# Mutating an antibody Fv against a bacterial YwbE family protein

Target, YwbE family protein: MDGTKRADIEPGKKVKVVQKQDQPSGKLTEGVVKDILTNSKSHHHGIKVRLESGIVGRVKEIEN

Starting Fv, with heavy (HC) and light (LC) chains each numbered sequentially: VH: QVQLVQSGAEMKKPGASVKVSCKASGYTFTDADIHWVRQAPGQGLEWMGWIYTLDGDTNYAQKFQDWVTMTRDTSINTAYMELRLRSDDTAVYYCARTDPYSDGEIFDDWGQGTLVTVSS VL: DIQMTQSPSFLSASVGDRVTITCRASQGISNYLAWYQQKPGKAPKLLIYAASTLQRGVPSRFGGSGSGTEFTLTISSLQPEDFATYYCQQSYDEPLTFGPGTKVEIK

Modelled complex:
């Protein structure tokens, strides 16, 4: 799943995010969702989250 | 300073296509989306879709899905909107930029608009 | 799709008046609401985003409020340069949609 729909994201999910500085490279950072920062129904660059580590990024992959 | 400079006005007949260009400067072109929004004479604004200039991915409003093609050329920082024209497509066509990390898809910079007139 | 409406469709007011324009969404959009000003022959200009946050360079006489389904744009003391049409736009979900506009004329 590509992380563009808020309904697919919840705290505790394992995800891969792209940080703002990593957008050109596409480098992904893995973590567990702590907070959902995007409150819209969708965002095509991915829902913005804060990970348990404190890292903020847009979800690109949702791991099960 | 962010600038979006569009190509000039076009006069076309129904069934022809138009390709409007939008040349960007003042920011890293691949860091943002370009949206296309049109406005028929005396009417409101209508969203047509976006292109992510980094990878060329697109999404079109359903109304335009079989009629519009959005492209870009990253070597000259230019986005394009090509539309197969129908008689009711007379409008000013705008390109507009969004920042992928902003909250919401908001249009903080706009091109000057390109009038496309469709007449039989 | 999320339908946006605006009221009034037009208004006429004097310099110095307080002007209020209302925008309504067909479903809740949280604060994902922007306001644009458009003068004749010009591209729209962003005034307010996130319902209430003023875009840089926008005069402080402009203000926005609301959340959910009902939003307002207020001009606290109308100036001659505020003659324009004002549009709201939601960014809660695609397709992105605009209100039909409110034309403000100076008496």
């Amino acid at each position: 799943m590509d992380g563009t729909k808020r309904a697919d994201i919840e705290p505790g999910k394992k995800v891969k995010v792209v940080q703002k500085q990593d957008q050109p490279s596409g480098k992904l950072t893995e973590g567990v969702v702590k907070d959902i920062l995007t409150n819209s129904k969708s965002h095509h660059h991915g829902i913005k989250v804060r990970l348990e580590s404190g890292i903020v990024g847009r979800v690109k992959e949702i791991e099960n | 300073q962010v600038q979006l400079v569009q190509s000039g006005a076009e006069m076309k007949k129904p069934g022809a296509s138009v390709k409007v260009s939008c040349k960007a400067s003042g920011y890293t072109f691949t860091d943002a989306d370009i949206h296309w929004v049109r406005q028929a004479p005396g009417q409101g604004l209508e969203w047509m879709g976006w292109i992510y200039t980094l990878d060329g991915d697109t999404n079109y409003a359903q109304k335009f899905q079989d009629w519009v093609t959005m492209t870009r050329d990253t070597s000259i920082n230019t986005a394009y909107m090509e539309l197969r024209l129908r008689s009711d497509d007379t409008a000013v066509y705008y390109c507009a930029r969004t920042d992928p990390y902003s909250d919401g898809e908001i249009f903080d910079d706009w091109g000057q608009g390109t009038l496309v007139t469709v007449s039989s | 799709d999320i339908q946006m409406t605006q009221s009034p469709s037009f208004l006429s007011a004097s310099v110095g008046d307080r002007v209020t324009i209302t925008c309504r969404a067909s479903q809740g959009i949280s604060n994902y609401l922007a306001w644009y000003q458009q003068k004749p022959g010009k591209a729209p200009k962003l005034l307010i985003y996130a319902a209430s946050t003023l875009q840089r360079g926008v005069p402080s006489r402009f203000g926005g409020s609301g959340s959910g389904t009902e939003f307002t744009l207020t001009i606290s003391s109308l100036q001659p340069e505020d003659f324009a049409t004002y549009y709201c736009q939601q960014s809660y979900d695609e397709p992105l949609t605009f209100g039909p506009g409110t034309k403000v004329e100076i008496k």

All structures and changes in binding described here were computed, and none was measured.

## LC D93H and E94T

In CDR-L3, LC Asp93 formed a salt bridge with target Lys41 and a hydrogen bond with Ser42, while LC Glu94 only grazed target Ser42 and His44. Replacing both was predicted to weaken binding greatly, and the starting design remained the template. The mutant could not be placed reliably on the target. Removing two negative charges near a lysine may have been responsible.

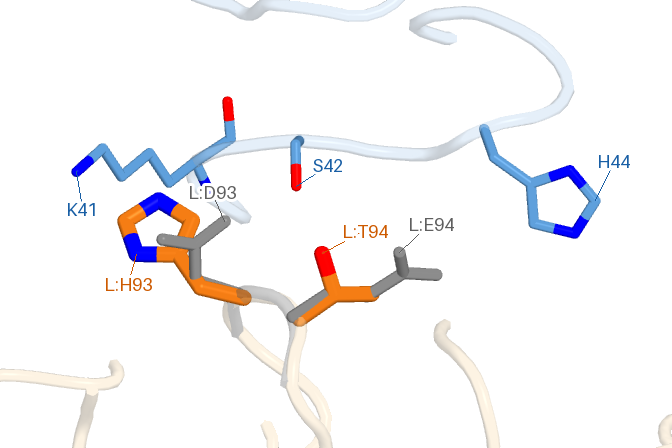
LC D93H and E94T overlaid on the template's pose near target Lys41, Ser42 and His44, with old side chains gray, new ones orange and target residues blue. These views use one predicted model apiece and draw its polar contacts as dashes; a bond that most other predictions lack is treated as absent in the text.

## HC Y101H and LC D93E

HC Tyr101, in CDR-H3, lay against target Gln19, Lys20, Gln23, Lys48 and Arg58 and hydrogen-bonded to the backbone of Val18, Lys20 and Arg58. Its replacement by histidine, together with lengthening of LC Asp93 beside target Lys41, was predicted to impair binding. LC Glu93 kept the salt bridge but lost the bond to target Ser42. HC His101 merely brushed target Lys20, and its neighbours lost their backbone bonds to Arg58, suggesting that the smaller ring anchored the loop poorly.

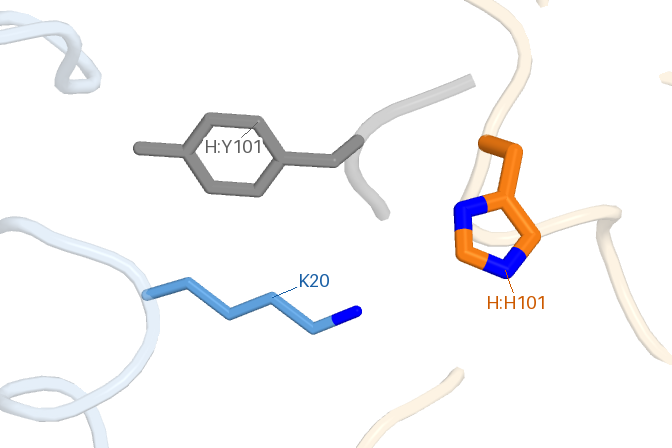
HC Y101H near target Lys20, with the old binder overlaid on the new pose.

## LC Y92A

LC Tyr92 rested on target Ser40 and Lys41, with a main-chain hydrogen bond to the latter. Truncation to alanine was predicted to weaken binding severely and left no dependable model of the complex. Alanine can make the same main-chain bond, so the ring's packing was probably what mattered.

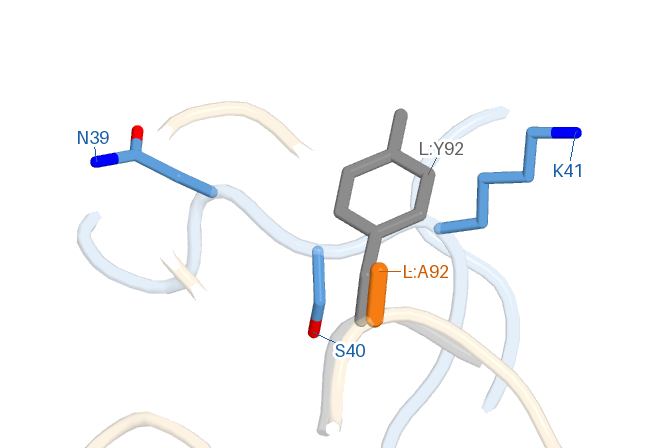
LC Y92A beside target Asn39, Ser40 and Lys41.

## HC D31A and P100Y

HC Asp31, in CDR-H1, had no lasting target contact. HC Pro100 touched target His45 and bonded through its backbone to Arg58. The double mutant was predicted to strengthen binding and became the template.

HC Tyr100 preserved those contacts, added packing on target Gln23 and Arg58, and hydrogen-bonded to Lys60. Target Gln23 lost contact with HC Tyr101 but gained hydrogen bonds to HC Tyr52 and the HC Thr30 backbone. HC Ala31 scarcely reached it, so the tyrosine's greater reach was the likelier cause, although the mutations were not separated.

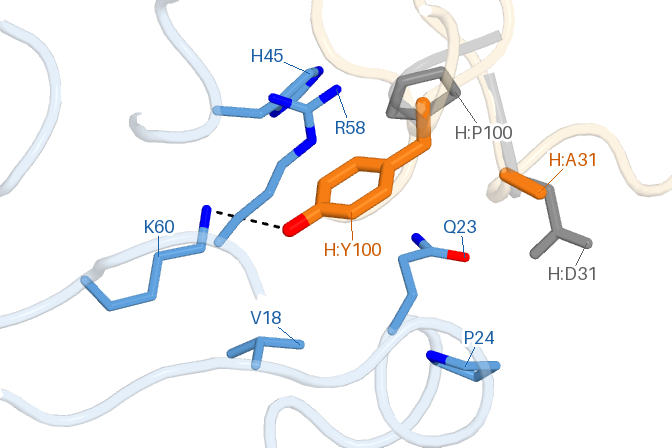
HC P100Y and D31A near target Gln23, His45, Arg58 and Lys60.

## HC Y101F

In the new template, HC Tyr101 lay against target Gln19, Lys20, Lys48 and Arg58, but its hydroxyl no longer made steady hydrogen bonds. Removing that hydroxyl was predicted to improve binding, and the mutation was carried forward. HC Phe101 retained the packing, added target Gly57, and switched its backbone bond from Arg58 to Lys48. The ring probably suited the hydrocarbon stems of these long side chains better without an unpaired polar group.

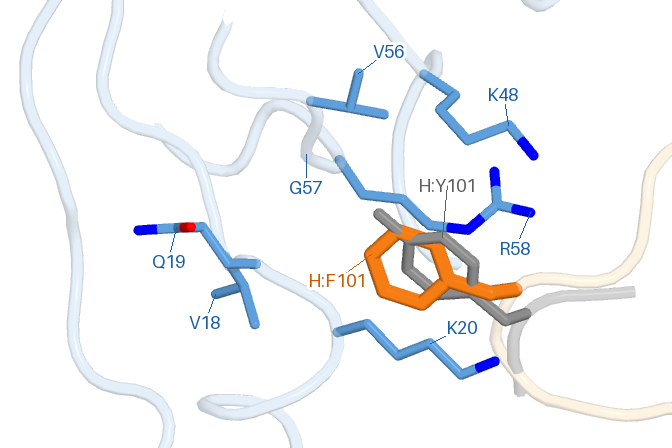
HC Y101F among target Gln19, Lys20, Lys48, Gly57 and Arg58.

## HC A31D and F101E

This mutant restored aspartate at HC Ala31, on the fringe of target Gln23, and replaced the HC Phe101 ring among the target's basic residues with an acid. Binding was predicted to stay about the same, and the template was kept.

HC Asp31 formed a salt bridge with target Lys20, and HC Glu101 formed one with Lys48. Most of the ring's packing disappeared, as did the links from HC Asp103 to target Lys48 and from HC Tyr100 to Lys60. New charge pairs apparently offset these losses.

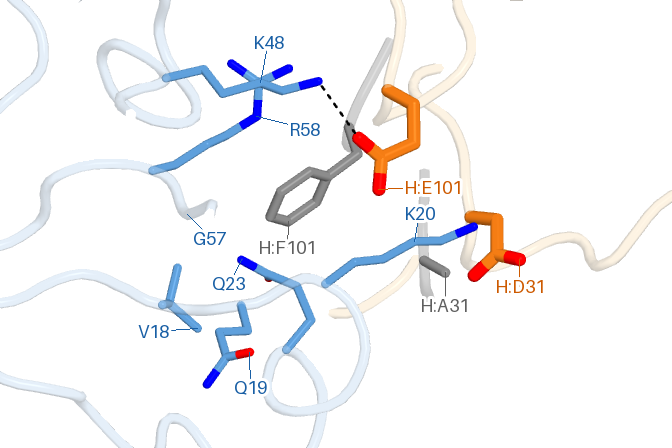
HC F101E and A31D near target Lys20, Gln23, Lys48 and Arg58.

## HC D33T and W50L

HC Asp33 hydrogen-bonded to target His44 and His45, and HC Trp50, in CDR-H2, lay against His44. A large weakening of binding was predicted when both were replaced. HC Thr33 bonded only to target His45, while HC Leu50 still touched His44. Despite some new contacts elsewhere, a neutral hydroxyl and a smaller hydrophobe seemed poorer partners for the histidines than a carboxylate and an indole.

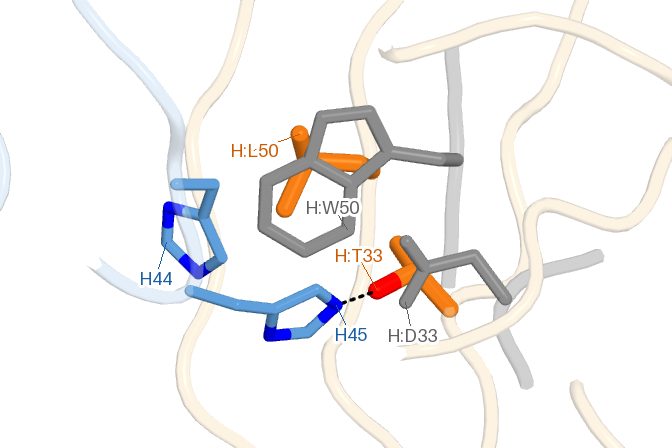
HC D33T and W50L beside target His44 and His45.

## HC S102L and LC E94Y

HC Ser102 bonded to target Arg58 through its backbone, and LC Glu94 lay just within reach of target His44. These mutations were predicted to impair binding sharply. Yet HC Leu102 kept the backbone bond, and LC Tyr94 settled against target His44. The contacts did not explain the result.

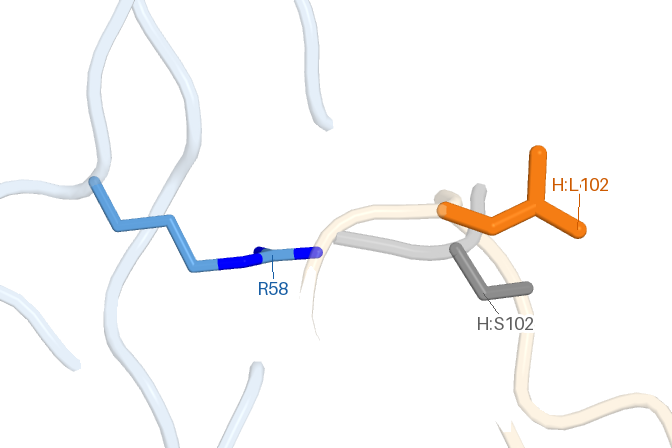
HC S102L beside target Arg58.

## HC Y100A and LC D93M

HC Tyr100 spanned target Gln23, His45, Arg58 and Lys60, while LC Asp93 paired with target Lys41. The mutant was predicted to weaken binding substantially. HC Ala100 retained only the contacts that proline had made, and the hydrogen bonds to target Gln23 vanished. LC Met93, being uncharged, lost the salt bridge. Either loss could have contributed.

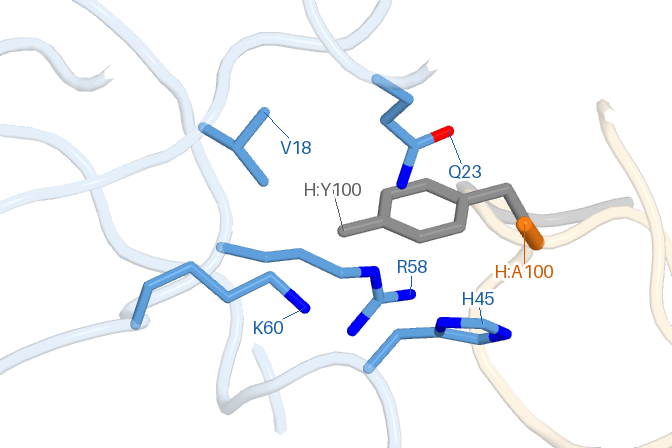
HC Y100A near target Gln23, His45, Arg58 and Lys60.

## LC Y32F and Y92S

LC Tyr32, in CDR-L1, covered target Asn39 and Ser40 and hydrogen-bonded to their backbone, while LC Tyr92 covered target Ser40 and Lys41. Changing both was predicted to impair binding. LC Phe32 still packed but could not make the hydrogen bonds. LC Ser92 hardly met the target, and LC Asp93 no longer rested on target Lys41. As with Y92A, losing the ring at position 92 probably loosened the hold on this loop.

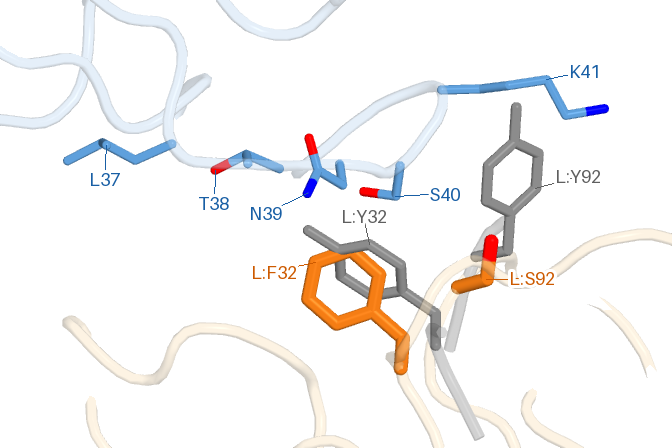
LC Y32F and Y92S along the target loop from Leu37 to Lys41.

## HC D33V and F101S

HC Asp33 engaged target His44 and His45, and HC Phe101 lay among target Lys20, Lys48 and Arg58. With valine and serine in their places, binding was predicted to weaken drastically, and no trustworthy arrangement emerged. Valine lacks a hydrogen-bonding side chain, and serine offers neither broad packing nor charge, so two anchors may have been lost together.

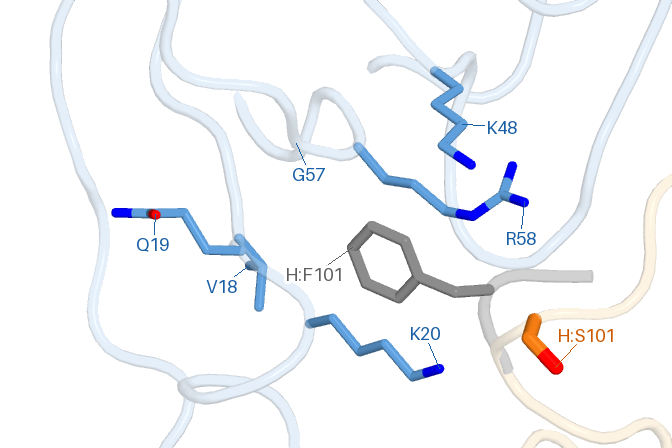
HC F101S near target Gln19, Lys20, Lys48 and Arg58.

## HC E105T and LC Y32N

HC Glu105 skimmed target His43 and His44, while LC Tyr32 packed and hydrogen-bonded at target Asn39 and Ser40. This pair of mutations was predicted to strengthen binding, and both entered the template.

LC Asn32 still touched both target residues and bonded to the Asn39 backbone, while neighbouring LC Asn31 gained a hydrogen bond to Asn39. HC Thr105 remained peripheral. A compact amide may have fitted the polar loop better, although a contribution from removing the HC charge could not be excluded.

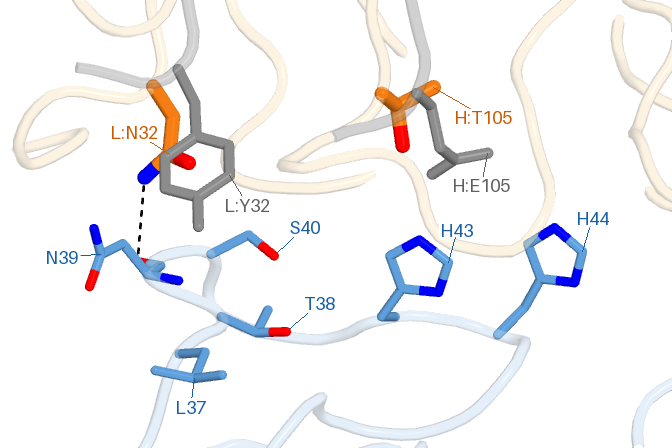
LC Y32N and HC E105T near target Asn39, Ser40, His43 and His44.

## HC F101L

Leucine replaced the HC Phe101 ring that contacted target Gln19, Lys20, Lys48, Gly57 and Arg58. This single mutation was predicted to impair binding greatly. HC Leu101 kept the backbone bond to target Lys48 but packed only on Lys20, and HC Tyr100 lost its bond to target Lys60. Hydrophobicity alone seemed insufficient, since leucine supplied neither the ring's broad face nor glutamate's compensating charge.

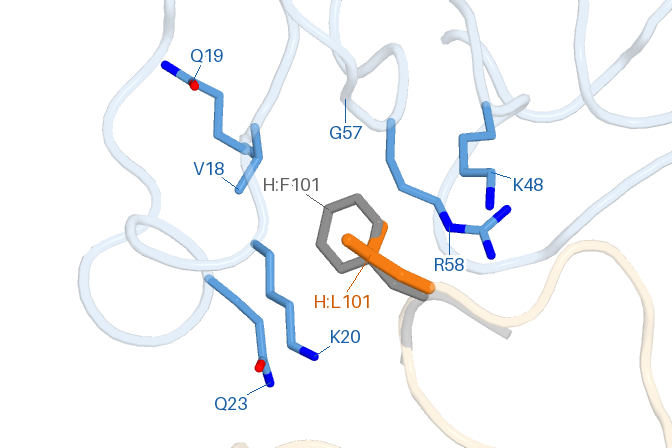
HC F101L among target Gln19, Lys20, Lys48, Gly57 and Arg58.

## HC Y52D and LC S91T

HC Tyr52 hydrogen-bonded to target Gln23 and leaned on His45, whereas LC Ser91 had only marginal contact with target Ser40. Together the mutations were predicted to weaken binding. LC Thr91 stayed marginal, and HC Asp52 gave up both of tyrosine's contacts for one with target His44. Aspartate was probably too short to bridge the same gap.

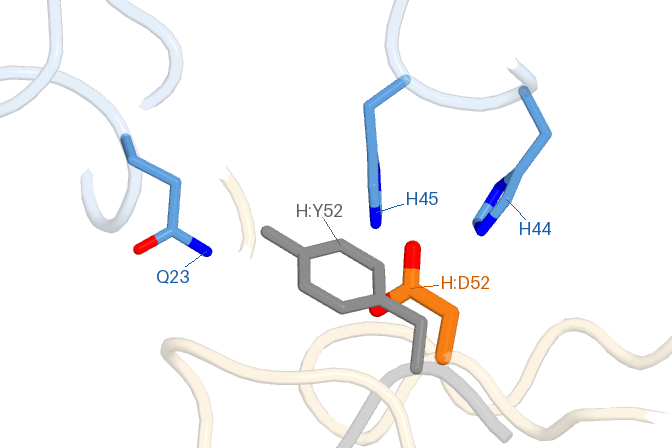
HC Y52D near target Gln23, His44 and His45.

## LC Y92K and D93G

LC Tyr92 and Asp93 both held target Lys41, through packing and a salt bridge. Mutating them was predicted to impair binding markedly. LC Lys92 kept its packing and main-chain bond with target Lys41 but lost Ser40, and LC Gly93 made no persistent contact. Removing an acid while adding a positive charge beside a lysine probably turned attraction into repulsion.

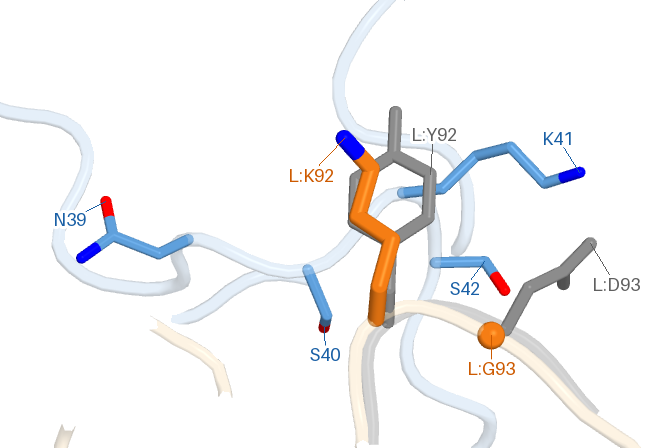
LC Y92K and D93G beside target Ser40, Lys41 and Ser42.

## HC D33K and Y52F

HC Asp33 bonded to target His44 and His45, and HC Tyr52 to target Gln23. Here the mutant was predicted to weaken binding profoundly, and its position on the target was uncertain. Lysine could not accept hydrogen bonds as aspartate did, and phenylalanine lacked the hydroxyl for target Gln23, so either might have been at fault.

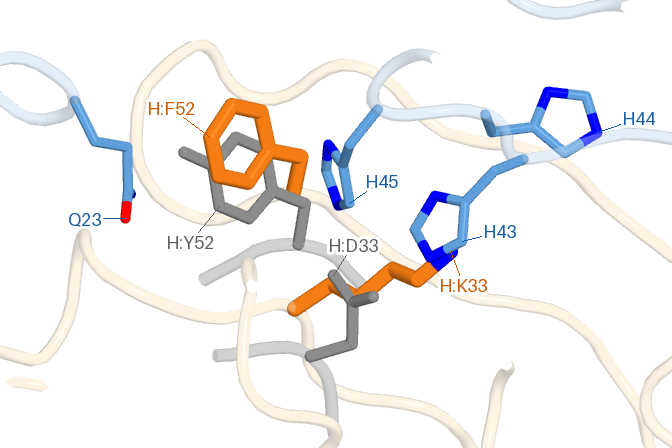
HC D33K and Y52F near target Gln23, His44 and His45.

## HC Y100N and LC S30T

HC Tyr100 reached from target His45 to Gln23, Arg58 and Lys60, while LC Ser30 sat at the edge of target Asn39. The two mutations were predicted to impair binding heavily. LC Thr30 changed little. HC Asn100 hydrogen-bonded to target His45 but lost the ring's wider contacts, and the bonds to Gln23 disappeared as they had with alanine. This again suggested a need for a large side chain.

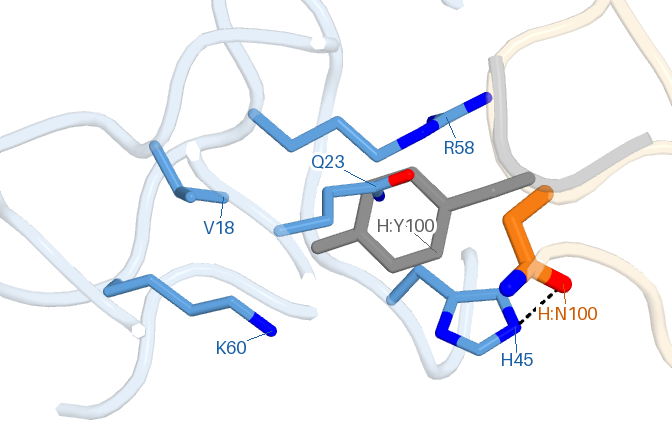
HC Y100N near target Gln23, His45, Arg58 and Lys60.

## The resulting design

The best design carried HC D31A, P100Y, Y101F and E105T with LC Y32N. It was predicted to strengthen binding greatly relative to the starting Fv, and its interface was modelled with confidence.

Final sequence: VH: QVQLVQSGAEMKKPGASVKVSCKASGYTFTAADIHWVRQAPGQGLEWMGWIYTLDGDTNYAQKFQDWVTMTRDTSINTAYMELRLRSDDTAVYYCARTDYFSDGTIFDDWGQGTLVTVSS VL: DIQMTQSPSFLSASVGDRVTITCRASQGISNNLAWYQQKPGKAPKLLIYAASTLQRGVPSRFGGSGSGTEFTLTISSLQPEDFATYYCQQSYDEPLTFGPGTKVEIK

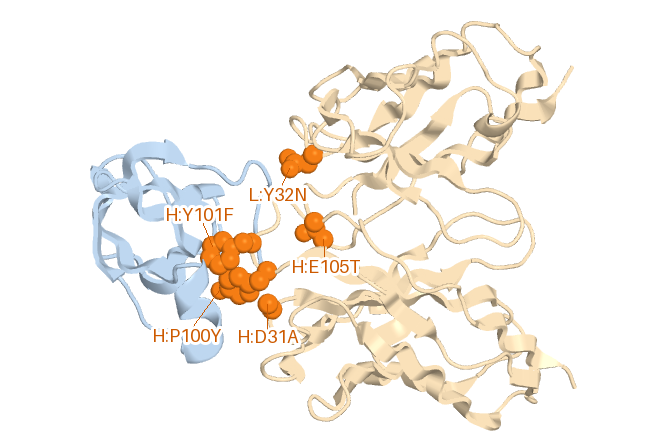
The whole final complex, with the target pale blue, the binder pale orange and the mutated side chains as orange spheres.

## What the target wanted from a binder

The predictions favored two aromatic residues in CDR-H3: tyrosine at HC 100, spanning target Gln23, His45, Arg58 and Lys60, and phenylalanine at HC 101, among target Lys20, Lys48 and Arg58. Glutamate at HC 101 was tolerated alongside HC Asp31 but brought no gain. Around target His44 and His45, the favored set was HC Asp33, Trp50 and Tyr52, although these were only changed in double mutants. Along the target loop from Asn39 to Lys41, the models preferred a ring at LC 92, aspartate at LC 93 and, together with HC Thr105, asparagine at LC 32.

The predictions argued against shrinking the rings at HC 100 and LC 92, substituting leucine at HC 101, removing the acids at HC 33 and LC 93, and placing a positive charge beside target Lys41.